Shaping a minibinder against a predicted transcriptional regulator

An arginine stands out on one helix of the target, a predicted transcriptional regulator, placing a positive charge among alanine and leucine side chains. Nearby, two strands and their connecting loop offer an isoleucine and backbone groups available for hydrogen bonding. All structures and binding outcomes here are computed predictions, not laboratory measurements.

The target sequence, possibly one domain of the protein: MNADNDGSTNSEYASVELAVEVFSMLADATRVRIILALRSNELSVSHLSDIVGKSPASVSQHLAKLRLARIVHTRQDGTKIFYRLANEHASQLVSEAIFQAEHSLSSEPAHHRTSRIEPTDPN

The starting binder, 78 residues long: NEELESMYETAKEMVENPEKYPAKDTIAYMLGELTVAGFDVEAFEYIAAMLDSGEPPTKEQLEAALKVLEAAIERYEQ

Co-folded model of the target and the binder:
Amino acid sequence: MNADNDGSTNSEYASVELAVEVFSMLADATRVRIILALRSNELSVSHLSDIVGKSPASVSQHLAKLRLARIVHTRQDGTKIFYRLANEHASQLVSEAIFQAEHSLSSEPAHHRTSRIEPTDPN
Amino acid sequence: NEELESMYETAKEMVENPEKYPAKDTIAYMLGELTVAGFDVEAFEYIAAMLDSGEPPTKEQLEAALKVLEAAIERYEQ
């Protein structure tokens, strides 16, 4: 009763909705910059504010959204709050999106991608 | 819930010892969390602006922020 009722069906839809939430978090330049900055470091709001060039108030709102989406965690040390990535997945998604964007800018249009590799006739 | 209670205890400590805690990062954290949770954060925005200019908040300003946290905790304990 419990497993089925808590639901294989609800679980699948919830996973899709959670994935959409992750993508919505990544669809913001400031949040992408925050994620990149956190790849190797725990950082405070003040430090992230300096890195991304936004006010602490703006950065803290982005960080709260990332925390609720389980992309970052907090650690309190005295009067300091430090943020870290919860795991590698958000940064990996960001990296892949950057690679995709860079390769799209450097790629030839699709109608050109095979023109050189098939010299059917030297005539 | 545990996050709100931790913020409340930190805010109480700042009220008791306002000069001891130049709490810029802490106020920014609370502001962001309460904003996303849908609470009125005007008290926190004012404090954050003062801290950005290098001025410490008054005890009265910190007490106003504490009341916002009290209200937030009561909402989640319903």

That arginine is the target's Arg67, and the binder approaches the site mainly with helix 2. Early in this helix, Asp25 and Thr26 make polar contacts with target Ser46, Thr79 and Lys80. Further along the binder, Tyr29 lies against target Ile81, Glu33 forms a salt bridge with Arg67, and Val36 nestles against target Ala64, Lys65 and Leu68. Every change is made in the binder, and each round is compared with the baseline, the best design up to that point.

1. Tyr29→Leu sends computed binding sharply down. The tyrosine, in helix 2, rests on target Ile81, whereas the leucine variant cannot be placed reliably on the target. Leucine is hydrophobic but shorter and branched, which suggests that this position needs the reach or flat face of a ring.

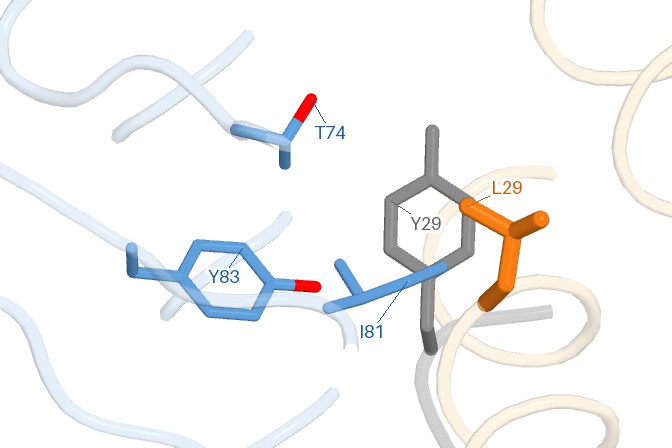
Binder Tyr29→Leu, with the old side chain in gray, the new one in orange, and target Thr74, Ile81 and Tyr83 in blue. Dashes in these pictures mark polar contacts in a single prediction; some don't hold up in repeat predictions, and the text doesn't count them.

2. Asp25→Leu/Leu31→Phe ranks far lower, with no dependable bound arrangement. Leucine cannot reproduce the aspartate's hydrogen bonds to target Ser46 or its salt bridge with target Lys80. Phenylalanine also adds bulk where binder Leu31 meets target Ala57. Either change could be responsible.

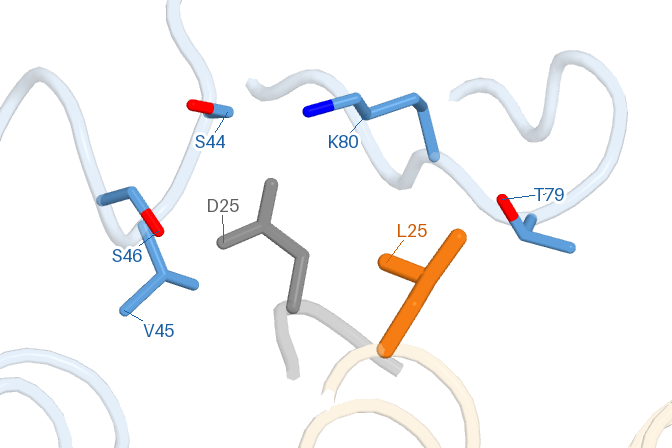
Asp25→Leu, overlaid on the earlier pose, near target Ser46, Thr79 and Lys80.

3. Thr26→Gln/Glu33→Asn is predicted to boost binding and becomes the baseline. Binder Gln26 keeps the hydrogen bond to the backbone of target Thr79, and its longer side chain also reaches target Ile81. Binder Asn33 trades the salt bridge with target Arg67 for a hydrogen bond, while binder Glu3 takes over the charge pairing. Binder Lys20 and Pro22 gain contacts with Thr79 too. The credit cannot be divided between the two changes.

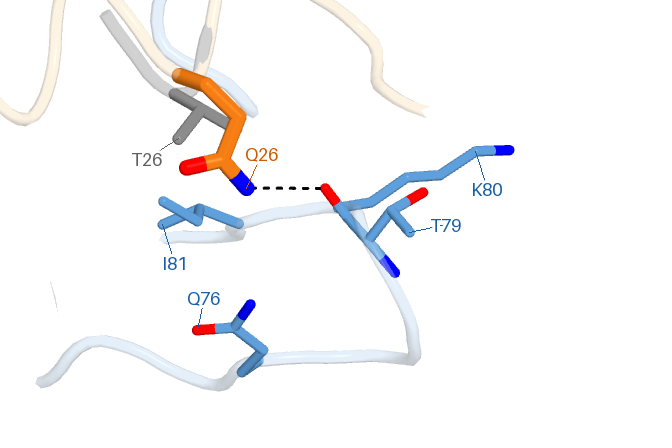
Thr26→Gln beside target Gln76, Thr79, Lys80 and Ile81.

4. Ala23→Ser, in the loop before helix 2, brings a large predicted loss. The alanine has no lasting target contact, while the serine hydrogen-bonds to the backbone of target Thr79. Binder Lys20, Tyr21 and Pro22 let go of that threonine, although contacts appear elsewhere, including binder Tyr29 against target Arg67. The loop may be rearranging unfavorably; an added hydrogen bond does not guarantee a better design.

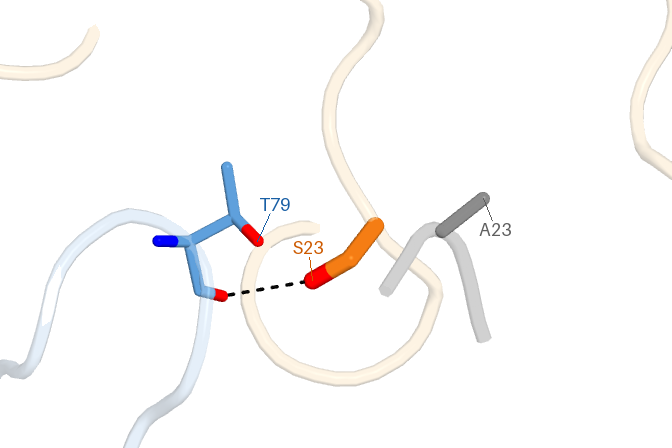
Ala23→Ser next to target Thr79.

5. With Asp25→Glu/Ala28→Gly/Leu31→Glu, the modelled interface deteriorates badly and the binder's placement becomes uncertain. In the baseline, these positions contact target Ser46, the Val45–Pro56 patch and Ala57, respectively. Glycine removes a methyl group and tends to loosen helices, while glutamate lengthens one side chain and puts charge on a nonpolar contact at the other. Any of these could contribute.

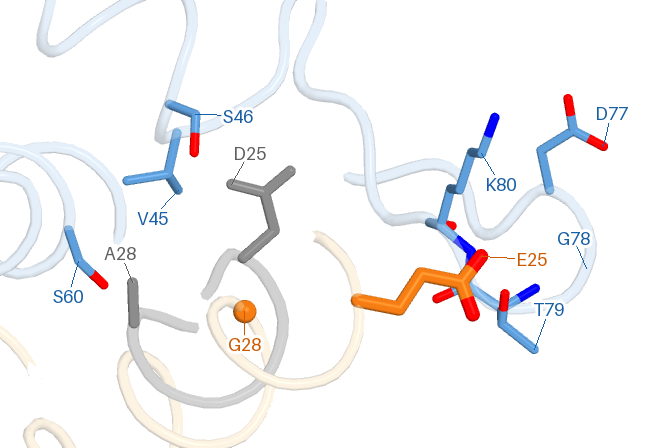
Asp25→Glu/Ala28→Gly, superimposed on the earlier pose, with target Val45, Ser46, Ser60 and Lys80.

6. Pro22→Gly/Gly32→Asp/Lys67→Glu ranks far below the baseline and yields no trustworthy complex. Binder Pro22 had leaned on target Thr79 and Lys80, and the backbone of binder Gly32 had hydrogen-bonded to target Ser60. So close an approach may leave no room for aspartate, though this round does not isolate it. Binder Lys67, in helix 4, had no regular partner on the target.

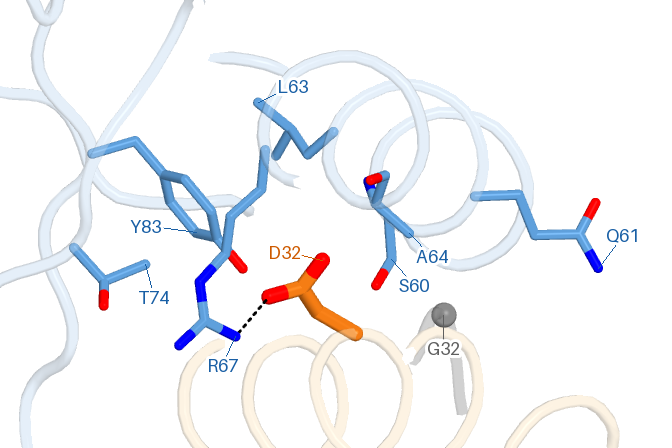
Gly32→Asp among target Ser60, Gln61, Ala64 and Arg67.

7. Tyr29→Ile/Thr35→Leu/Val36→Asp is predicted to diminish binding greatly. No clear docking remains to replace the old contacts with target Ile81, Gln61 and the patch around Leu68. Burying a charged aspartate where valine sat is probably costly, but round 1 suggests that losing the tyrosine could be enough.

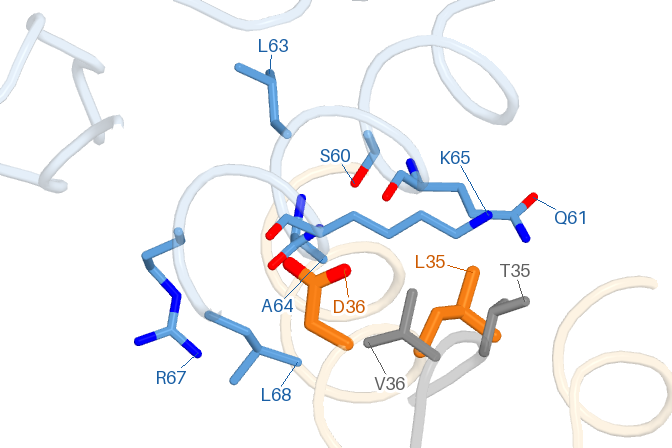
Thr35→Leu/Val36→Asp, laid over the earlier pose, facing target Gln61, Ala64, Lys65 and Leu68.

8. After Tyr21→Phe/Asp25→Gly/Tyr29→Ala, computed binding goes down steeply. The original residues touch target Thr79, Ser46 and Ile81, respectively, and the variant finds no convincing position. Stripping two interface side chains from helix 2 seems a likelier cause than removing a hydroxyl from the loop, although the effects are entangled.

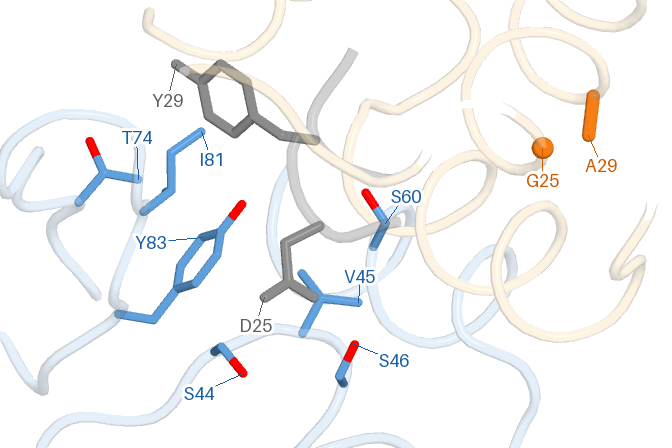
Asp25→Gly/Tyr29→Ala, set onto the earlier pose, with target Ser46, Ile81 and Tyr83.

9. Glu3→His/Pro22→Tyr/Asp25→Ser gives a heavy predicted loss, leaving the bound geometry unresolved. The binder gives up the acid paired with target Arg67, the proline against target Thr79 and Lys80, and the carboxylate bonded to target Ser46. Removing two negative charges near basic target residues plausibly hurts, but no single change can be blamed.

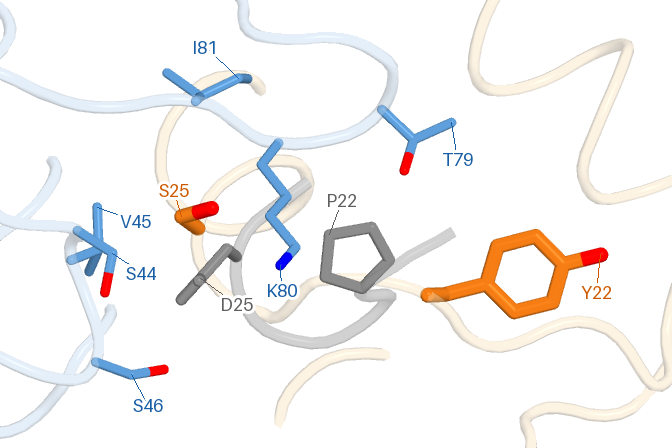
Pro22→Tyr/Asp25→Ser, overlaid on the earlier pose, near target Ser46, Thr79 and Lys80.

10. With Ala28→Leu/Thr35→Ser/Ala37→Leu, the modelled interface improves, and all three changes are carried forward. Binder Leu28 keeps alanine's contacts with target Val45, Pro56 and Ser60, perhaps filling the nonpolar space better. Binder Ser35 stays against target Gln61 and adds a hydrogen bond to it, while position 37 has no persistent contact before or after. Which change matters most is unknown. Meanwhile, binder Asp25 settles against target Lys80 and Ile81, bonding to the latter's backbone. Binder residues 20 to 22 release target Thr79, so that same release is unlikely to explain round 4 alone.

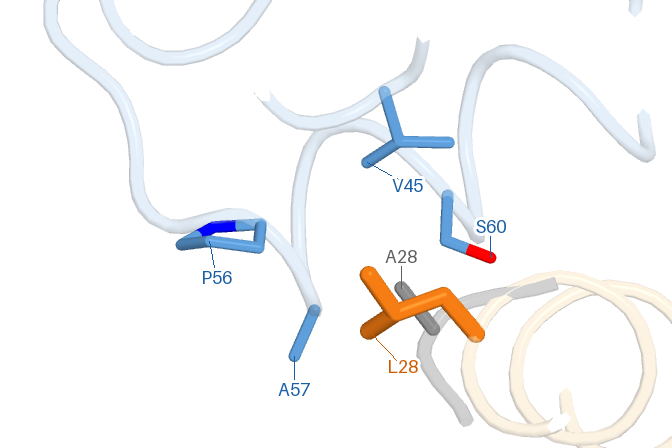
Ala28→Leu with target Val45, Pro56, Ala57 and Ser60.

11. Ala23→Ser, made on the new baseline, ranks much lower. The alanine now sits against target Thr79, and with serine the binder has no well-defined seat. A loss in two backgrounds suggests that this loop position prefers a methyl group to a polar one.

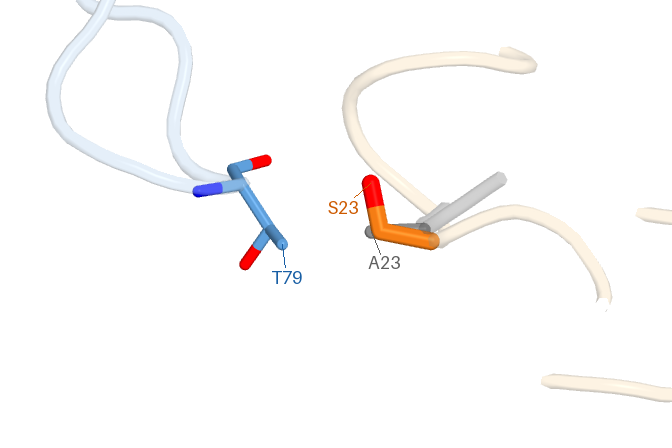
Ala23→Ser, superimposed on the earlier pose, beside target Thr79.

12. Phe44→Glu drives computed binding far down, and no reliable complex emerges. This helix 3 phenylalanine has no sustained contact with the target, so interface contacts do not explain the result. It may support the binder's own hydrophobic packing, which a charged side chain would disturb.

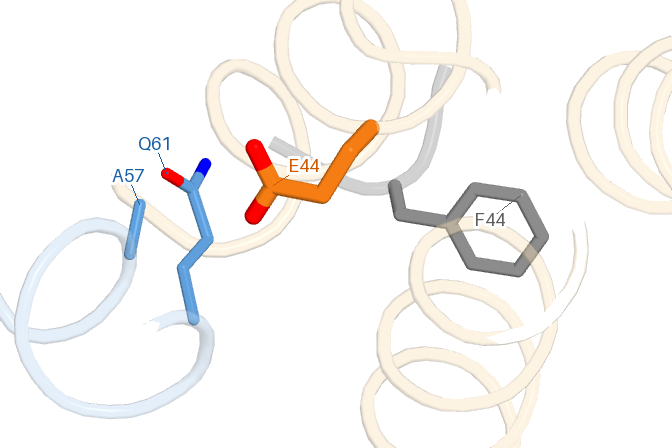
Phe44→Glu, laid over the earlier pose, with target Ala57 and Gln61.

13. Asn33→Ser produces a large predicted loss. The asparagine hydrogen-bonds to target Arg67, whereas the serine variant's position on the target is in doubt. Both glutamate and asparagine engage that arginine from here, so serine may simply be too short.

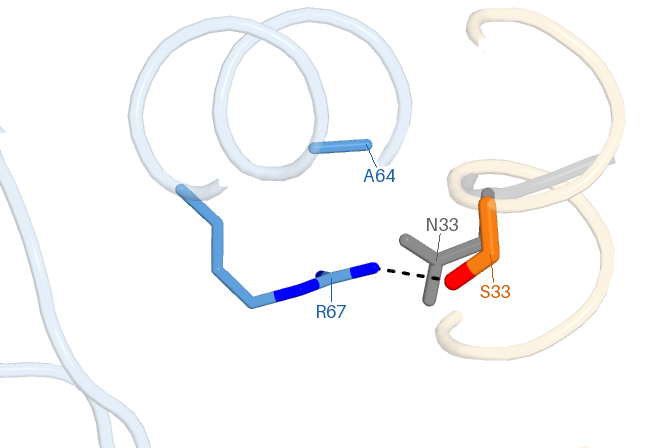
Asn33→Ser opposite target Ala64 and Arg67.

14. Under Ala11→Leu/Ala23→Ser/Phe44→Glu, the modelled interface deteriorates severely. Binder position 11, in helix 1, still has no stable target contact. Binder Ser23 stays against target Thr79 and adds a hydrogen bond to its backbone, and binder Glu44 only grazes target Gln61. These contacts do little to explain the drop, but the serine and glutamate each rank far lower alone, and the leucine does not rescue them.

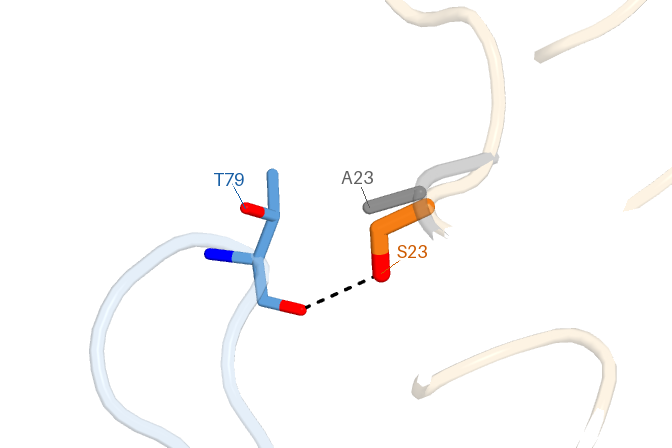
Ala23→Ser alongside target Thr79.

15. Glu13→Lys/Phe44→Glu is predicted to diminish binding markedly, with no credible docked arrangement. Neither original residue holds on to the target. Given round 12, replacing the phenylalanine could account for the result, and the effect of reversing the charge in helix 1 remains unknown.

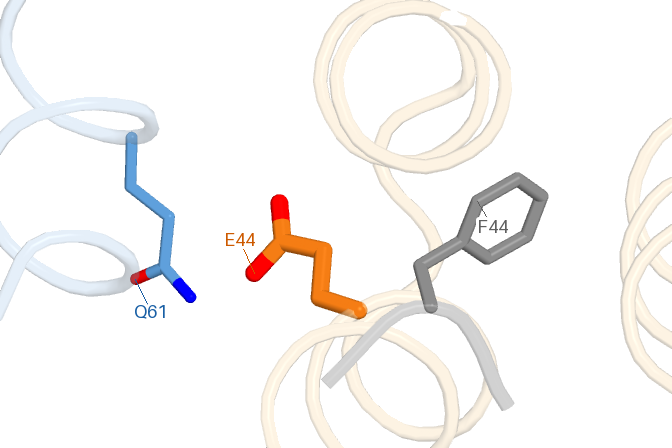
Phe44→Glu, set onto the earlier pose, near target Gln61.

16. Asp25→Pro ranks far lower. The aspartate fits against target Lys80 and Ile81 and hydrogen-bonds to the Ile81 backbone, while proline merely brushes target Thr79 and Ile81. This isolated change points to the value of a polar anchor on the strand, although proline might also distort the early part of helix 2.

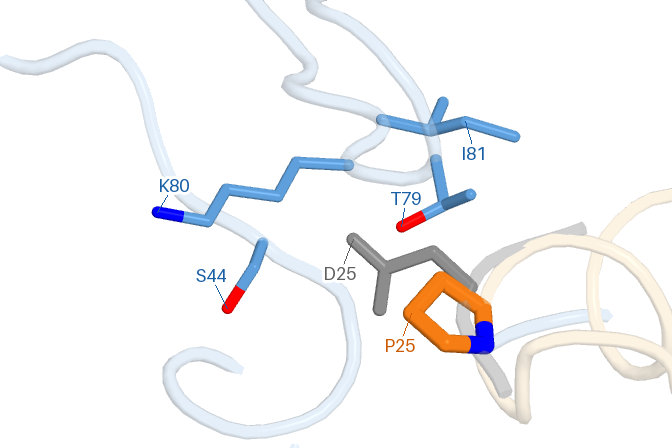
Asp25→Pro near target Ser44, Thr79, Lys80 and Ile81.

17. Pro22→Ala sends computed binding up and joins the baseline. Neither residue keeps a steady hold on the target in this background, so the contacts offer no explanation. Possibly, lifting proline's backbone constraint lets the loop sit more comfortably.

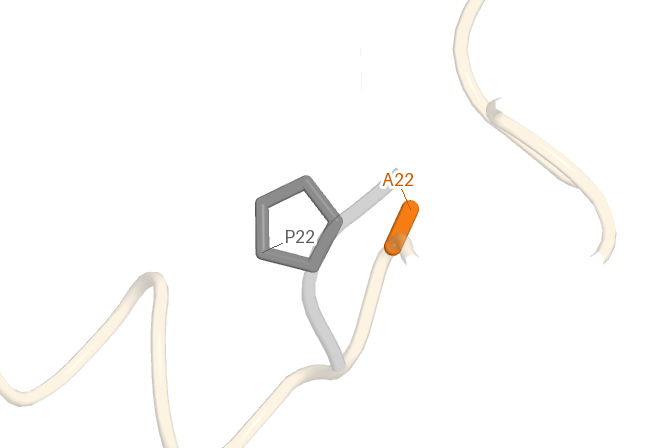
Pro22→Ala, with no target residue close enough to be drawn.

18. Tyr29→Met/Asn33→Arg results in a large predicted loss. Methionine still touches target Ile81 but lacks the tyrosine's contact with target Arg67. The new arginine replaces a hydrogen bond to Arg67 with a nearby like charge, and binder Gln26 loses its bond to the backbone of target Thr79. Repulsion and the missing ring are both plausible causes.

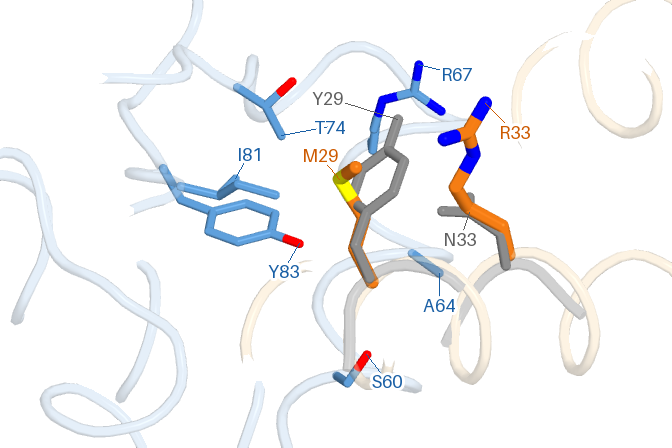
Tyr29→Met/Asn33→Arg with target Ala64, Arg67, Ile81 and Tyr83.

The best design comes from round 17 and carries Pro22→Ala/Thr26→Gln/Ala28→Leu/Glu33→Asn/Thr35→Ser/Ala37→Leu. It ranks far higher than the starting binder, and its interface is predicted with confidence.

Its sequence: NEELESMYETAKEMVENPEKYAAKDQILYMLGNLSVLGFDVEAFEYIAAMLDSGEPPTKEQLEAALKVLEAAIERYEQ

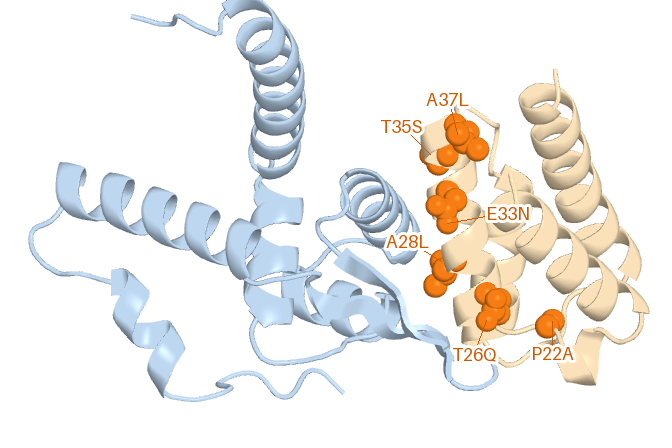
The whole final complex, with the target in pale blue, the binder in pale orange, and side chains that differ from the start as orange spheres.

For this target, the predictions favor a binder whose helix 2 combines polar anchors with close nonpolar packing. Binder Asp25 and Gln26 supply hydrogen bonds to the target backbone at Ile81 and Thr79, and binder Lys24 bonds to target Ser46. Target Arg67 is best met by a group of binder residues: aromatic Tyr29, which also covers target Ile81, the amide of Asn33 and the acid of Glu3.

Hydrophobic side chains are favored at binder Leu28, Leu31 and Val36, facing target Val45 and Pro56, Ala57, and the Leu68 patch, respectively. Small residues suit the approach to target Ser60 and Gln61, where the binder has Gly32 and Ser35. These five preferences are less certain, because the positions change only in combination. Outside helix 2, the predictions favor alanine at binder positions 22 and 23 and keeping Phe44.

The single changes to avoid, on the computed evidence, are serine at binder position 23 or 33, proline at 25, leucine at 29 and glutamate at 44. Combined changes also caution against putting acids on the nonpolar contacts or a positive charge beside the target's Arg67.